# Mutating a minibinder against a Fulvivirga DUF4440 protein

The target is a DUF4440 domain-containing protein from Fulvivirga.

Target sequence: MRAYNKFLLTSLVAIIAGCTKLTEADKQVLTKTDLEFADMAHQIGVGAAFIAYADSNAIIMQNGQLPLKGIANIASLHKNTPTDLKLSWHPEKVEVASSGDLGYTFGKYTLTHMQTTEHGHYVTIWKKDKSGKWKYVLDTGTKSPDADNKVQ

Starting binder sequence: MTEEERREALRRELEKDAAELKQELLEHYESMFEPNGTPSPKQIEELQELYEEWVEVKDQIAAL

Here is the predicted structure of the unmutated complex.
Amino acid sequence: MRAYNKFLLTSLVAIIAGCTKLTEADKQVLTKTDLEFADMAHQIGVGAAFIAYADSNAIIMQNGQLPLKGIANIASLHKNTPTDLKLSWHPEKVEVASSGDLGYTFGKYTLTHMQTTEHGHYVTIWKKDKSGKWKYVLDTGTKSPDADNKVQ
Amino acid sequence: MTEEERREALRRELEKDAAELKQELLEHYESMFEPNGTPSPKQIEELQELYEEWVEVKDQIAAL
Repeated sequence: MRAYNKFLLTSLVAIIAGCTKLTEADKQVLTKTDLEFADMAHQIGVGAAFIAYADSNAIIMQNGQLPLKGIANIASLHKNTPTDLKLSWHPEKVEVASSGDLGYTFGKYTLTHMQTTEHGHYVTIWKKDKSGKWKYVLDTGTKSPDADNKVQ
Repeated sequence: MTEEERREALRRELEKDAAELKQELLEHYESMFEPNGTPSPKQIEELQELYEEWVEVKDQIAAL
């Protein structure tokens, strides 16, 4: 019984260590991808960023709306994006499946429009395309209470 | 020319390229919604390609 347990633990440790190394490298790439996504939103515009990083079949979910499906509809959504709309975010948690081709980023966002500021949390689900580049397949967020976002 | 001077000259050239690509991205994005306000699949692909070029140049600058 004890020798069997030692053998199982030894095998499990080797598998976990190998998966952990690959997952950490993939997490670093996906973290960089989400930060670049936010940087494009800042430098070029929110609409341009959400078009550039979209999978062809991406889904955007907005509170009170039906899901928006497909890159053509996502691009059309941004036809009338106000020029004073600012959206910023950063990932706080990043996970990648052991397959290396599916993951999520989770974090805080800040949305500013017409001198009104909203804070919230988001999740973006990402998938690698055939060229190995991460594209988002689902994006959504929820507004957070103001008390969580008023830290000095 | 020293190696440091050569590296600085390359940095300046890449920074110029990055600024030009950024401007091209902004202009292309604005043009995608005219005249009918619905971007074509080709215009979407072109935006994504310009962005990839811009990121690549920024990565080259960061590697200096």

All structures here, and all verdicts on whether a mutation helps, harms or preserves binding, are computed rather than measured.

## L25W

Binder L25, in the first helix, rests against target I44. Does L25W make the binder–target association less stable?

Result: Yes, association is predicted to become less stable, and the starting design is kept. W25 cannot be placed with confidence, so its contacts are unknown. The bulky indole may not fit the space that leucine occupies.

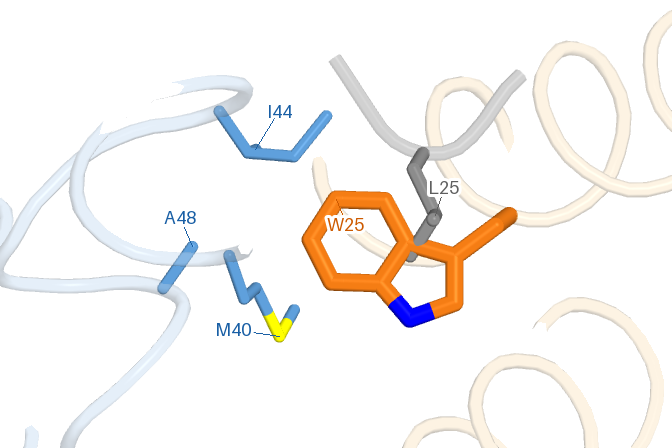
L25W near target M40, I44 and A48, with the old side chain in gray, the new one in orange and target residues in blue. In every panel, a dashed line is a polar contact in that particular model; some don't hold up in repeat predictions, and the text doesn't count them.

## P39M

Binder P39, in the loop between the helices, lies against target A75. In which direction does P39M shift affinity?

Result: Downward; predicted affinity drops. M39 still meets A75, and binder Y29 gains a hydrogen bond to the backbone of target A48, so the contacts do not explain the decline. Proline restricts backbone motion, and the loop may depend on that stiffness.

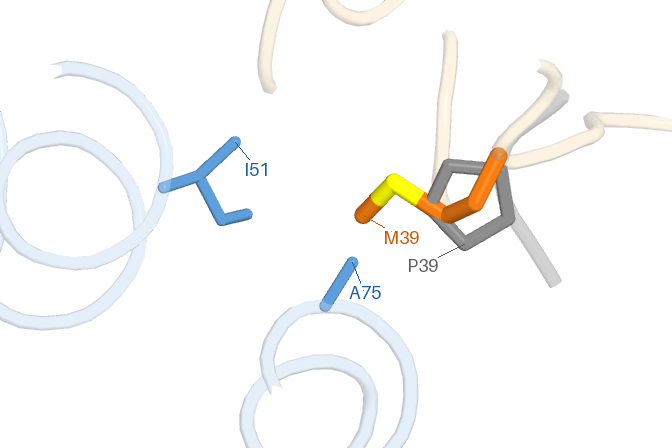
P39M with target I51 and A75.

## L47Q

Binder L47, in the second helix, packs against target I51. By your best estimate, does L47Q strengthen, weaken or preserve binding?

Result: Weakens, by the computed estimate. Q47 only grazes target M40 and A48. Elsewhere, binder M32 meets target I51, binder Q48 hydrogen-bonds to the backbone of target A54, and binder E52 pairs with target K135. These gains apparently cannot offset placing a polar amide in a nonpolar patch.

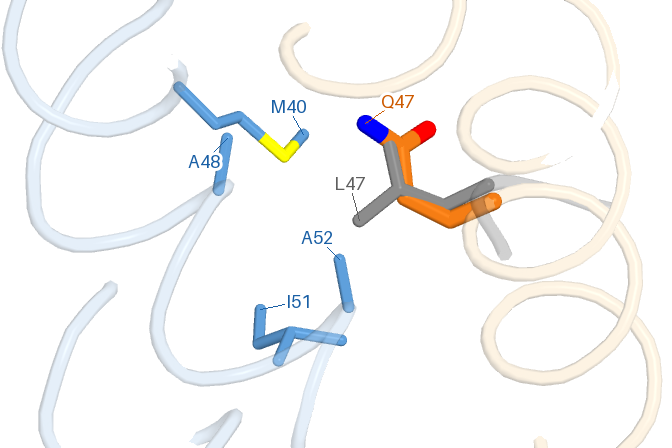
L47Q among target M40, A48, I51 and A52.

## F33M

Binder F33, in the first helix, leans on target H78 and K79. Does F33M improve recognition of the target?

Result: No; predicted recognition is about the same, and the mutation is not kept. The ring's packing disappears, but the backbones of binder M33 and G37 hydrogen-bond to target K79. Binder L47 also reaches target A48, and binder Q48 bonds to the backbone of target A54. Gains and losses may cancel.

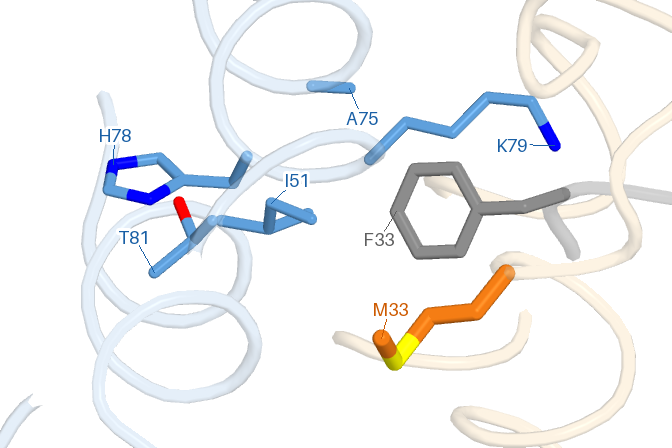
F33M with target I51, A75, H78, K79 and T81.

## V55A

Binder V55, in the second helix, only brushes target E36. Does V55A destabilize the association?

Result: No, modelled stability is about the same, and valine stays. A55 has no lasting contact with the target, which suggests that the valine's light touch contributes little.

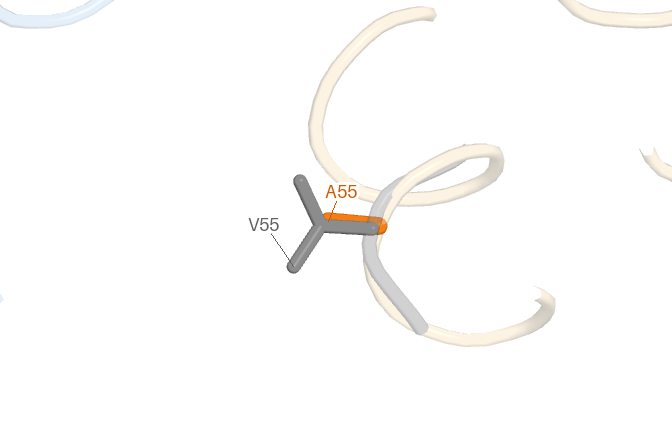
V55A, with the old binder laid onto the new pose and no target residue near enough to be drawn.

## L47F

This candidate returns to binder L47, which sits against target I51. Predict which way L47F shifts affinity.

Result: Upward; predicted affinity rises, and this candidate becomes the best design so far. F47 packs against target M40, A48, I51 and A52. Binder Q48 gains a hydrogen bond to the backbone of target A54 and binder E52 a salt bridge with target K135, while binder I44 loses touch with target I51.

Both of those polar gains also appeared with L47Q, so the likelier source of the benefit is the ring, which covers more of the nonpolar patch than leucine does.

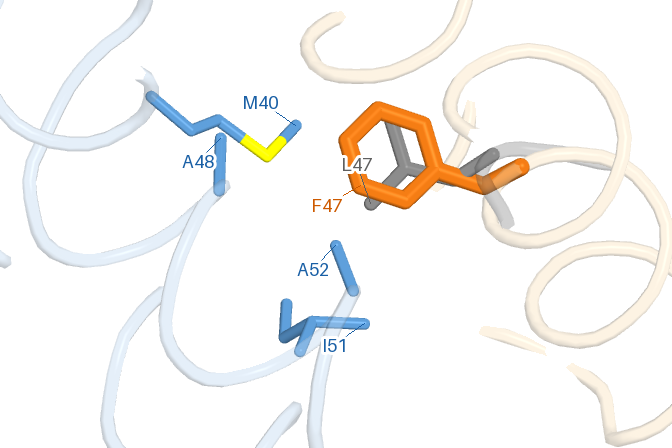
L47F among target M40, A48, I51 and A52.

## D59N

Binder D59, late in the second helix, forms a salt bridge with target K32 but lies near the like-charged target E36. Would you expect D59N to strengthen, weaken or preserve binding?

Result: Preserves it, by this prediction, so the best design so far remains the one with L47F alone. N59 hydrogen-bonds to K32. Removing the charge gives up an attraction and a repulsion together, which probably balance.

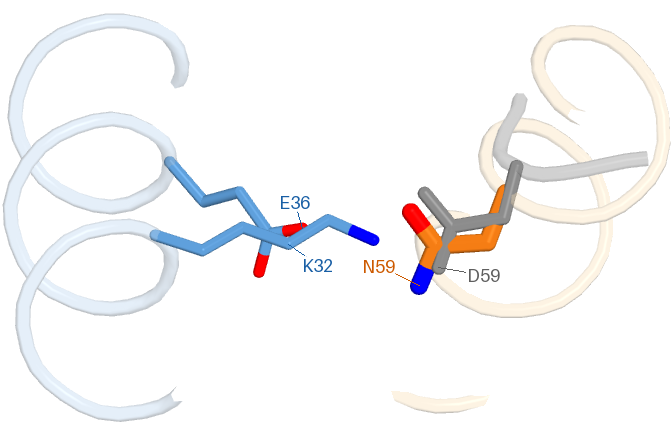
D59N beside target K32 and E36.

## W54F

Binder W54, in the second helix, lies against target Q43 and I44. Does W54F confer better recognition?

Result: No; recognition is predicted to be essentially unaffected, and tryptophan stays. F54 packs on target M40 instead. The smaller ring seems to trade one stretch of the target helix for another of similar worth.

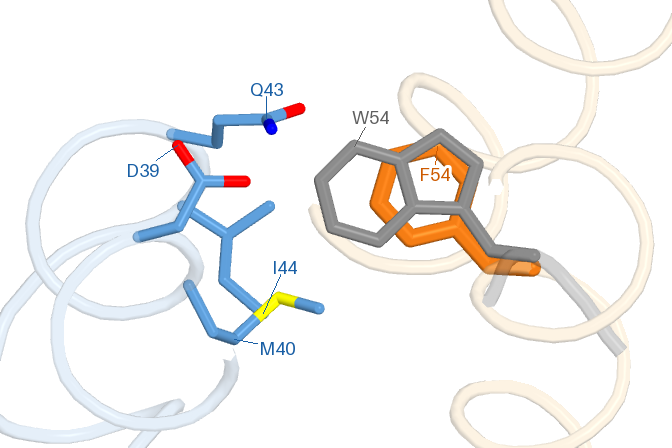
W54F with target D39, M40, Q43 and I44.

## P39T

In the binder's loop, P39 rests on target A75. Does P39T make the association less stable?

Result: Yes, computed stability falls. T39 makes only glancing contact with A75. Since methionine kept that contact and also fared worse, the common cause may be the loss of proline's hold on the shape of the loop.

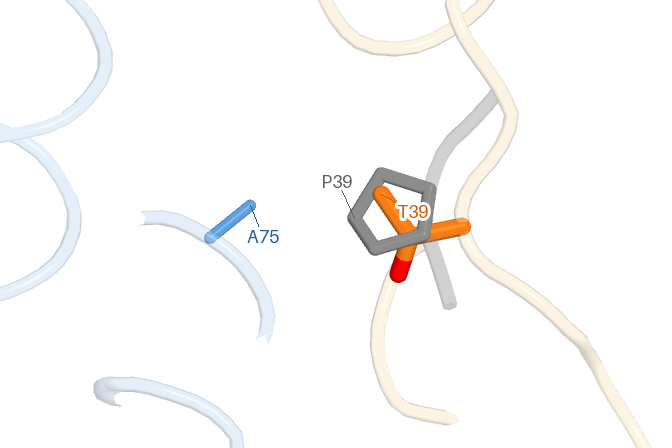
P39T beside target A75.

## V55N

Binder V55 makes only faint contact with target E36. Which way does affinity move with V55N?

Result: Neither way; predicted affinity is about unchanged, and the mutation is set aside. N55 packs against E36 and hydrogen-bonds to target Y53, while binder W54 gains contact with target M40. However, binder Y51 loses its own hydrogen bond to Y53. That bond effectively changes hands, which may be why nothing is gained.

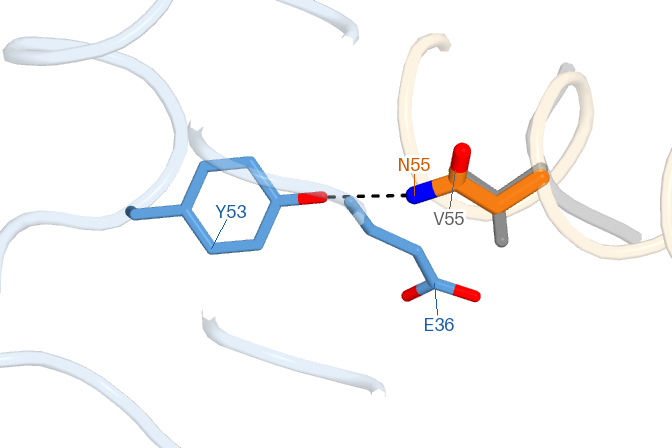
V55N with target E36 and Y53.

## L26F

Binder L26, in the first helix, touches target I44. What is your estimate for L26F: stronger, weaker or preserved binding?

Result: Preserved, according to the prediction, and leucine stays. F26 lies against the same I44 and finds no further partner, so the larger nonpolar side chain appears to offer nothing extra here.

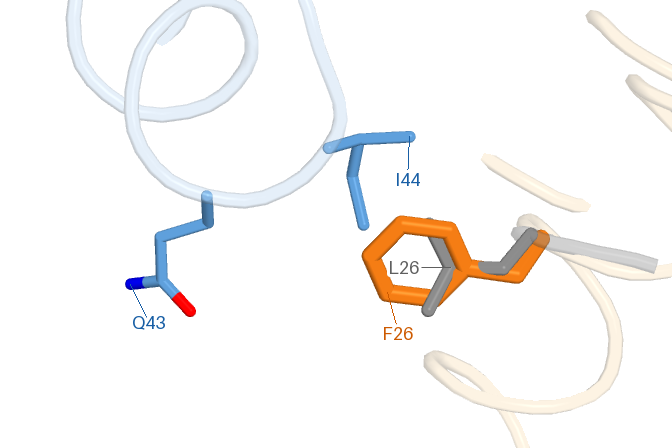
L26F near target Q43 and I44.

## M32A

Binder M32, in the first helix, just grazes target I51. Does M32A improve recognition of the target?

Result: No, predicted recognition worsens. A32 makes no consistent target contact, and binder F33 now packs on I51. So faint a lost contact hardly explains the result. Methionine may help support the neighboring binder side chains.

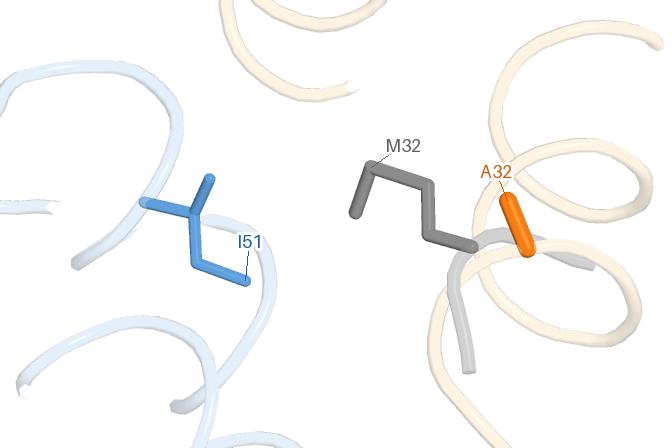
M32A beside target I51.

## T38S

Binder T38, in the loop, lightly touches target S76. Is the association less stable with T38S?

Result: No, predicted stability is much the same, and threonine is retained. S38 brushes S76 just as lightly. Serine keeps the hydroxyl and lacks only a methyl group, which seems to do little for this interface.

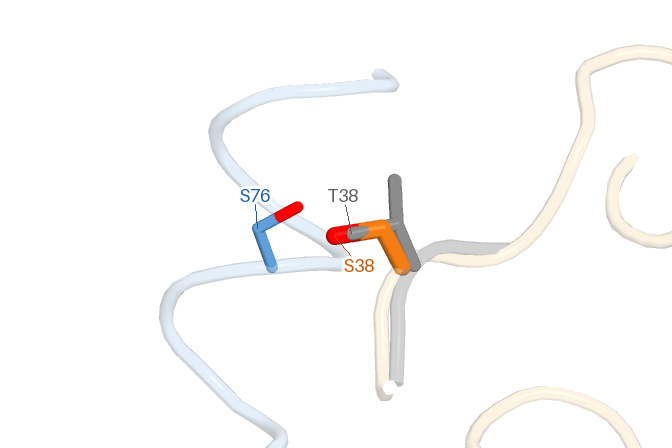
T38S beside target S76.

## Y29F

Binder Y29, in the first helix, lies over target G47 and A48. Predict the direction in which Y29F shifts affinity.

Result: Downward; modelled affinity drops. F29 keeps that packing and adds target I51, so lost packing is not the explanation. The mutation removes only the hydroxyl, which may make a useful polar interaction, although no steady hydrogen bond from it appears in the best design so far.

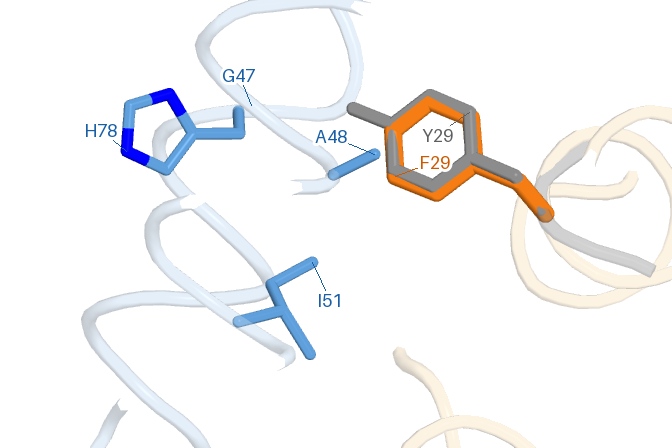
Y29F with target G47, A48, I51 and H78.

## L26K

The next candidate again changes binder L26, which packs against target I44. Do you estimate that L26K strengthens, weakens or preserves binding?

Result: Strengthens, by the computed estimate, and L26K joins L47F in the best design so far. K26 still packs on I44 and forms no salt bridge with the target, so the contacts leave the gain unexplained. Lysine's long carbon chain may serve as leucine did while its charged tip stays in water. Its positive charge might also help this acid-rich binder.

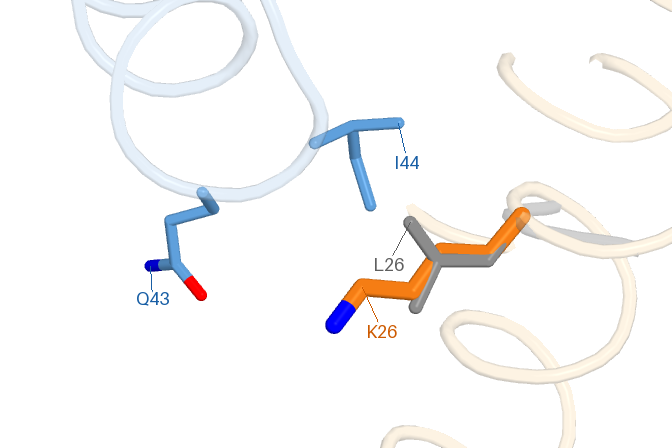
L26K near target Q43 and I44.

## K26D

Binder K26 now rests against target I44. Does K26D confer improved recognition?

Result: No, predicted recognition becomes far worse, and lysine stays. D26 scarcely reaches I44, and binder K22 loses both its hydrogen bond and its packing with target Q43. Aspartate is probably too short and polar to cover I44 as leucine, phenylalanine and lysine do. Its negative charge may also draw K22, a helical turn away, off the target.

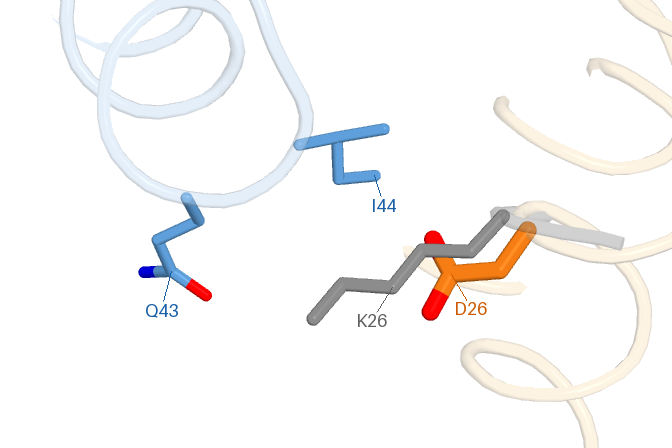
K26D near target Q43 and I44.

## F47Q

Binder F47 sits among target M40, A48, I51 and A52. Does F47Q make the association less stable?

Result: Yes, association is predicted to become much less stable. Q47 holds no lasting contact with the target. The outcomes at this position agree, with phenylalanine ahead of leucine and glutamine behind both, suggesting that the patch rewards a broad nonpolar surface.

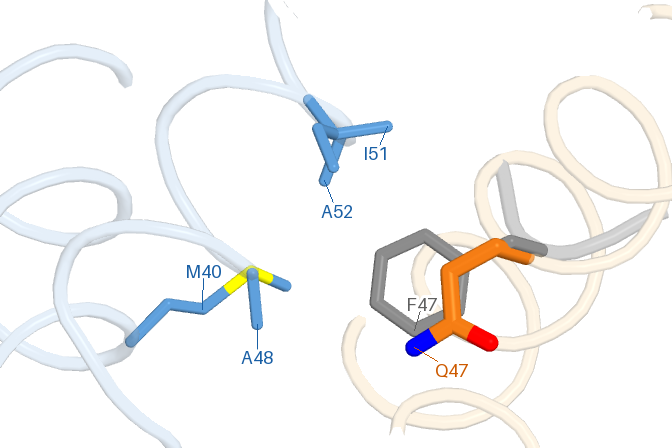
F47Q among target M40, A48, I51 and A52.

## Y51T

Binder Y51, in the second helix, packs against target M40, A52 and Y53 and hydrogen-bonds to Y53. In which direction does Y51T move affinity?

Result: Upward; predicted affinity rises, and Y51T is carried forward with L47F and L26K. T51 keeps the same packing partners without the hydrogen bond. Binder L25 gains packing with target I44, binder I44 with target I51, and binder W54 with target M40, although binder F47 loses target I51. The smaller side chain may let both helices settle more snugly against the target.

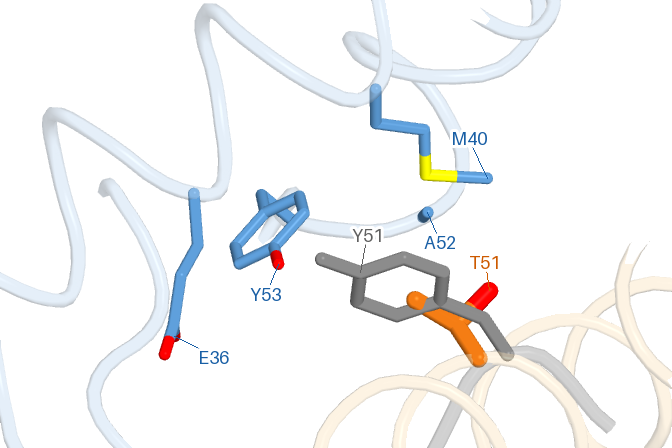
Y51T with target E36, M40, A52 and Y53.

## E13I

Binder E13, in the first helix, has no regular contact with the target. By your estimate, does E13I strengthen, weaken or preserve binding?

Result: Preserves it, by this prediction, and glutamate stays. I13 does not engage the target either. Even an exchange of charged for nonpolar seems to matter little away from the interface.

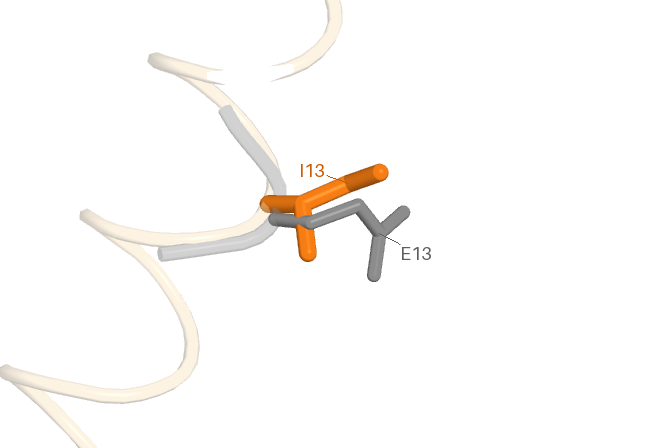
E13I, with no target residue near enough to be drawn.

## The final design

The best design overall carries L26K, L47F and Y51T. It is predicted to bind far better than the starting design, and its interface is modelled with confidence.

Final binder sequence: MTEEERREALRRELEKDAAELKQELKEHYESMFEPNGTPSPKQIEEFQELTEEWVEVKDQIAAL

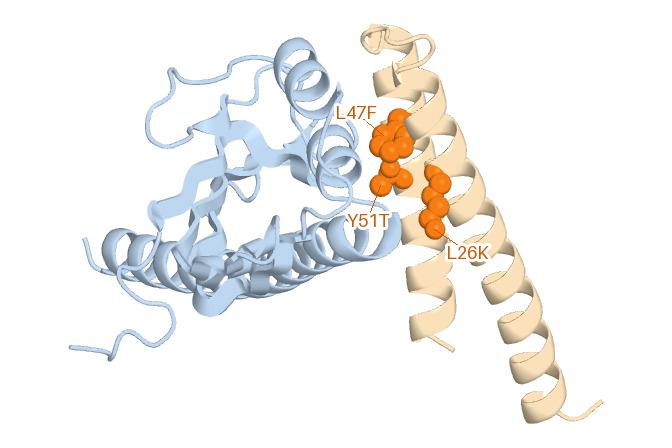
The whole final complex, with the target in pale blue, the binder in pale orange and the side chains that differ from the start as orange spheres.

## What this target wants from a binder

The predictions favor close coverage of the nonpolar surface formed by target M40, I44, A48, I51 and A52. Binder position 47 does best with an aromatic ring, and nearby position 51 does better with compact threonine than with tyrosine. Position 54 accepts either tryptophan or phenylalanine.

Against target I44, the predictions favor leucine over tryptophan at binder position 25 and a side chain long enough to pack at position 26, where lysine does best. They also favor keeping binder M32, P39 and Y29, whose hydroxyl may account for a hydrogen bond to the backbone of target H78 in the final model.

Polar contacts surround this packing: binder K22 with target Q43, binder Q48 with the backbone of target I51 and A54, binder E52 with target K135, and binder K58 with target D39. These binder residues were not mutated, so their individual worth is unknown. Binder positions 13, 33, 38, 55 and 59 tolerate the mutations tried without clear predicted gain.

The changes to avoid most, by these predictions, are glutamine at binder position 47 and aspartate at position 26, both of which set a polar group where the target offers a nonpolar surface.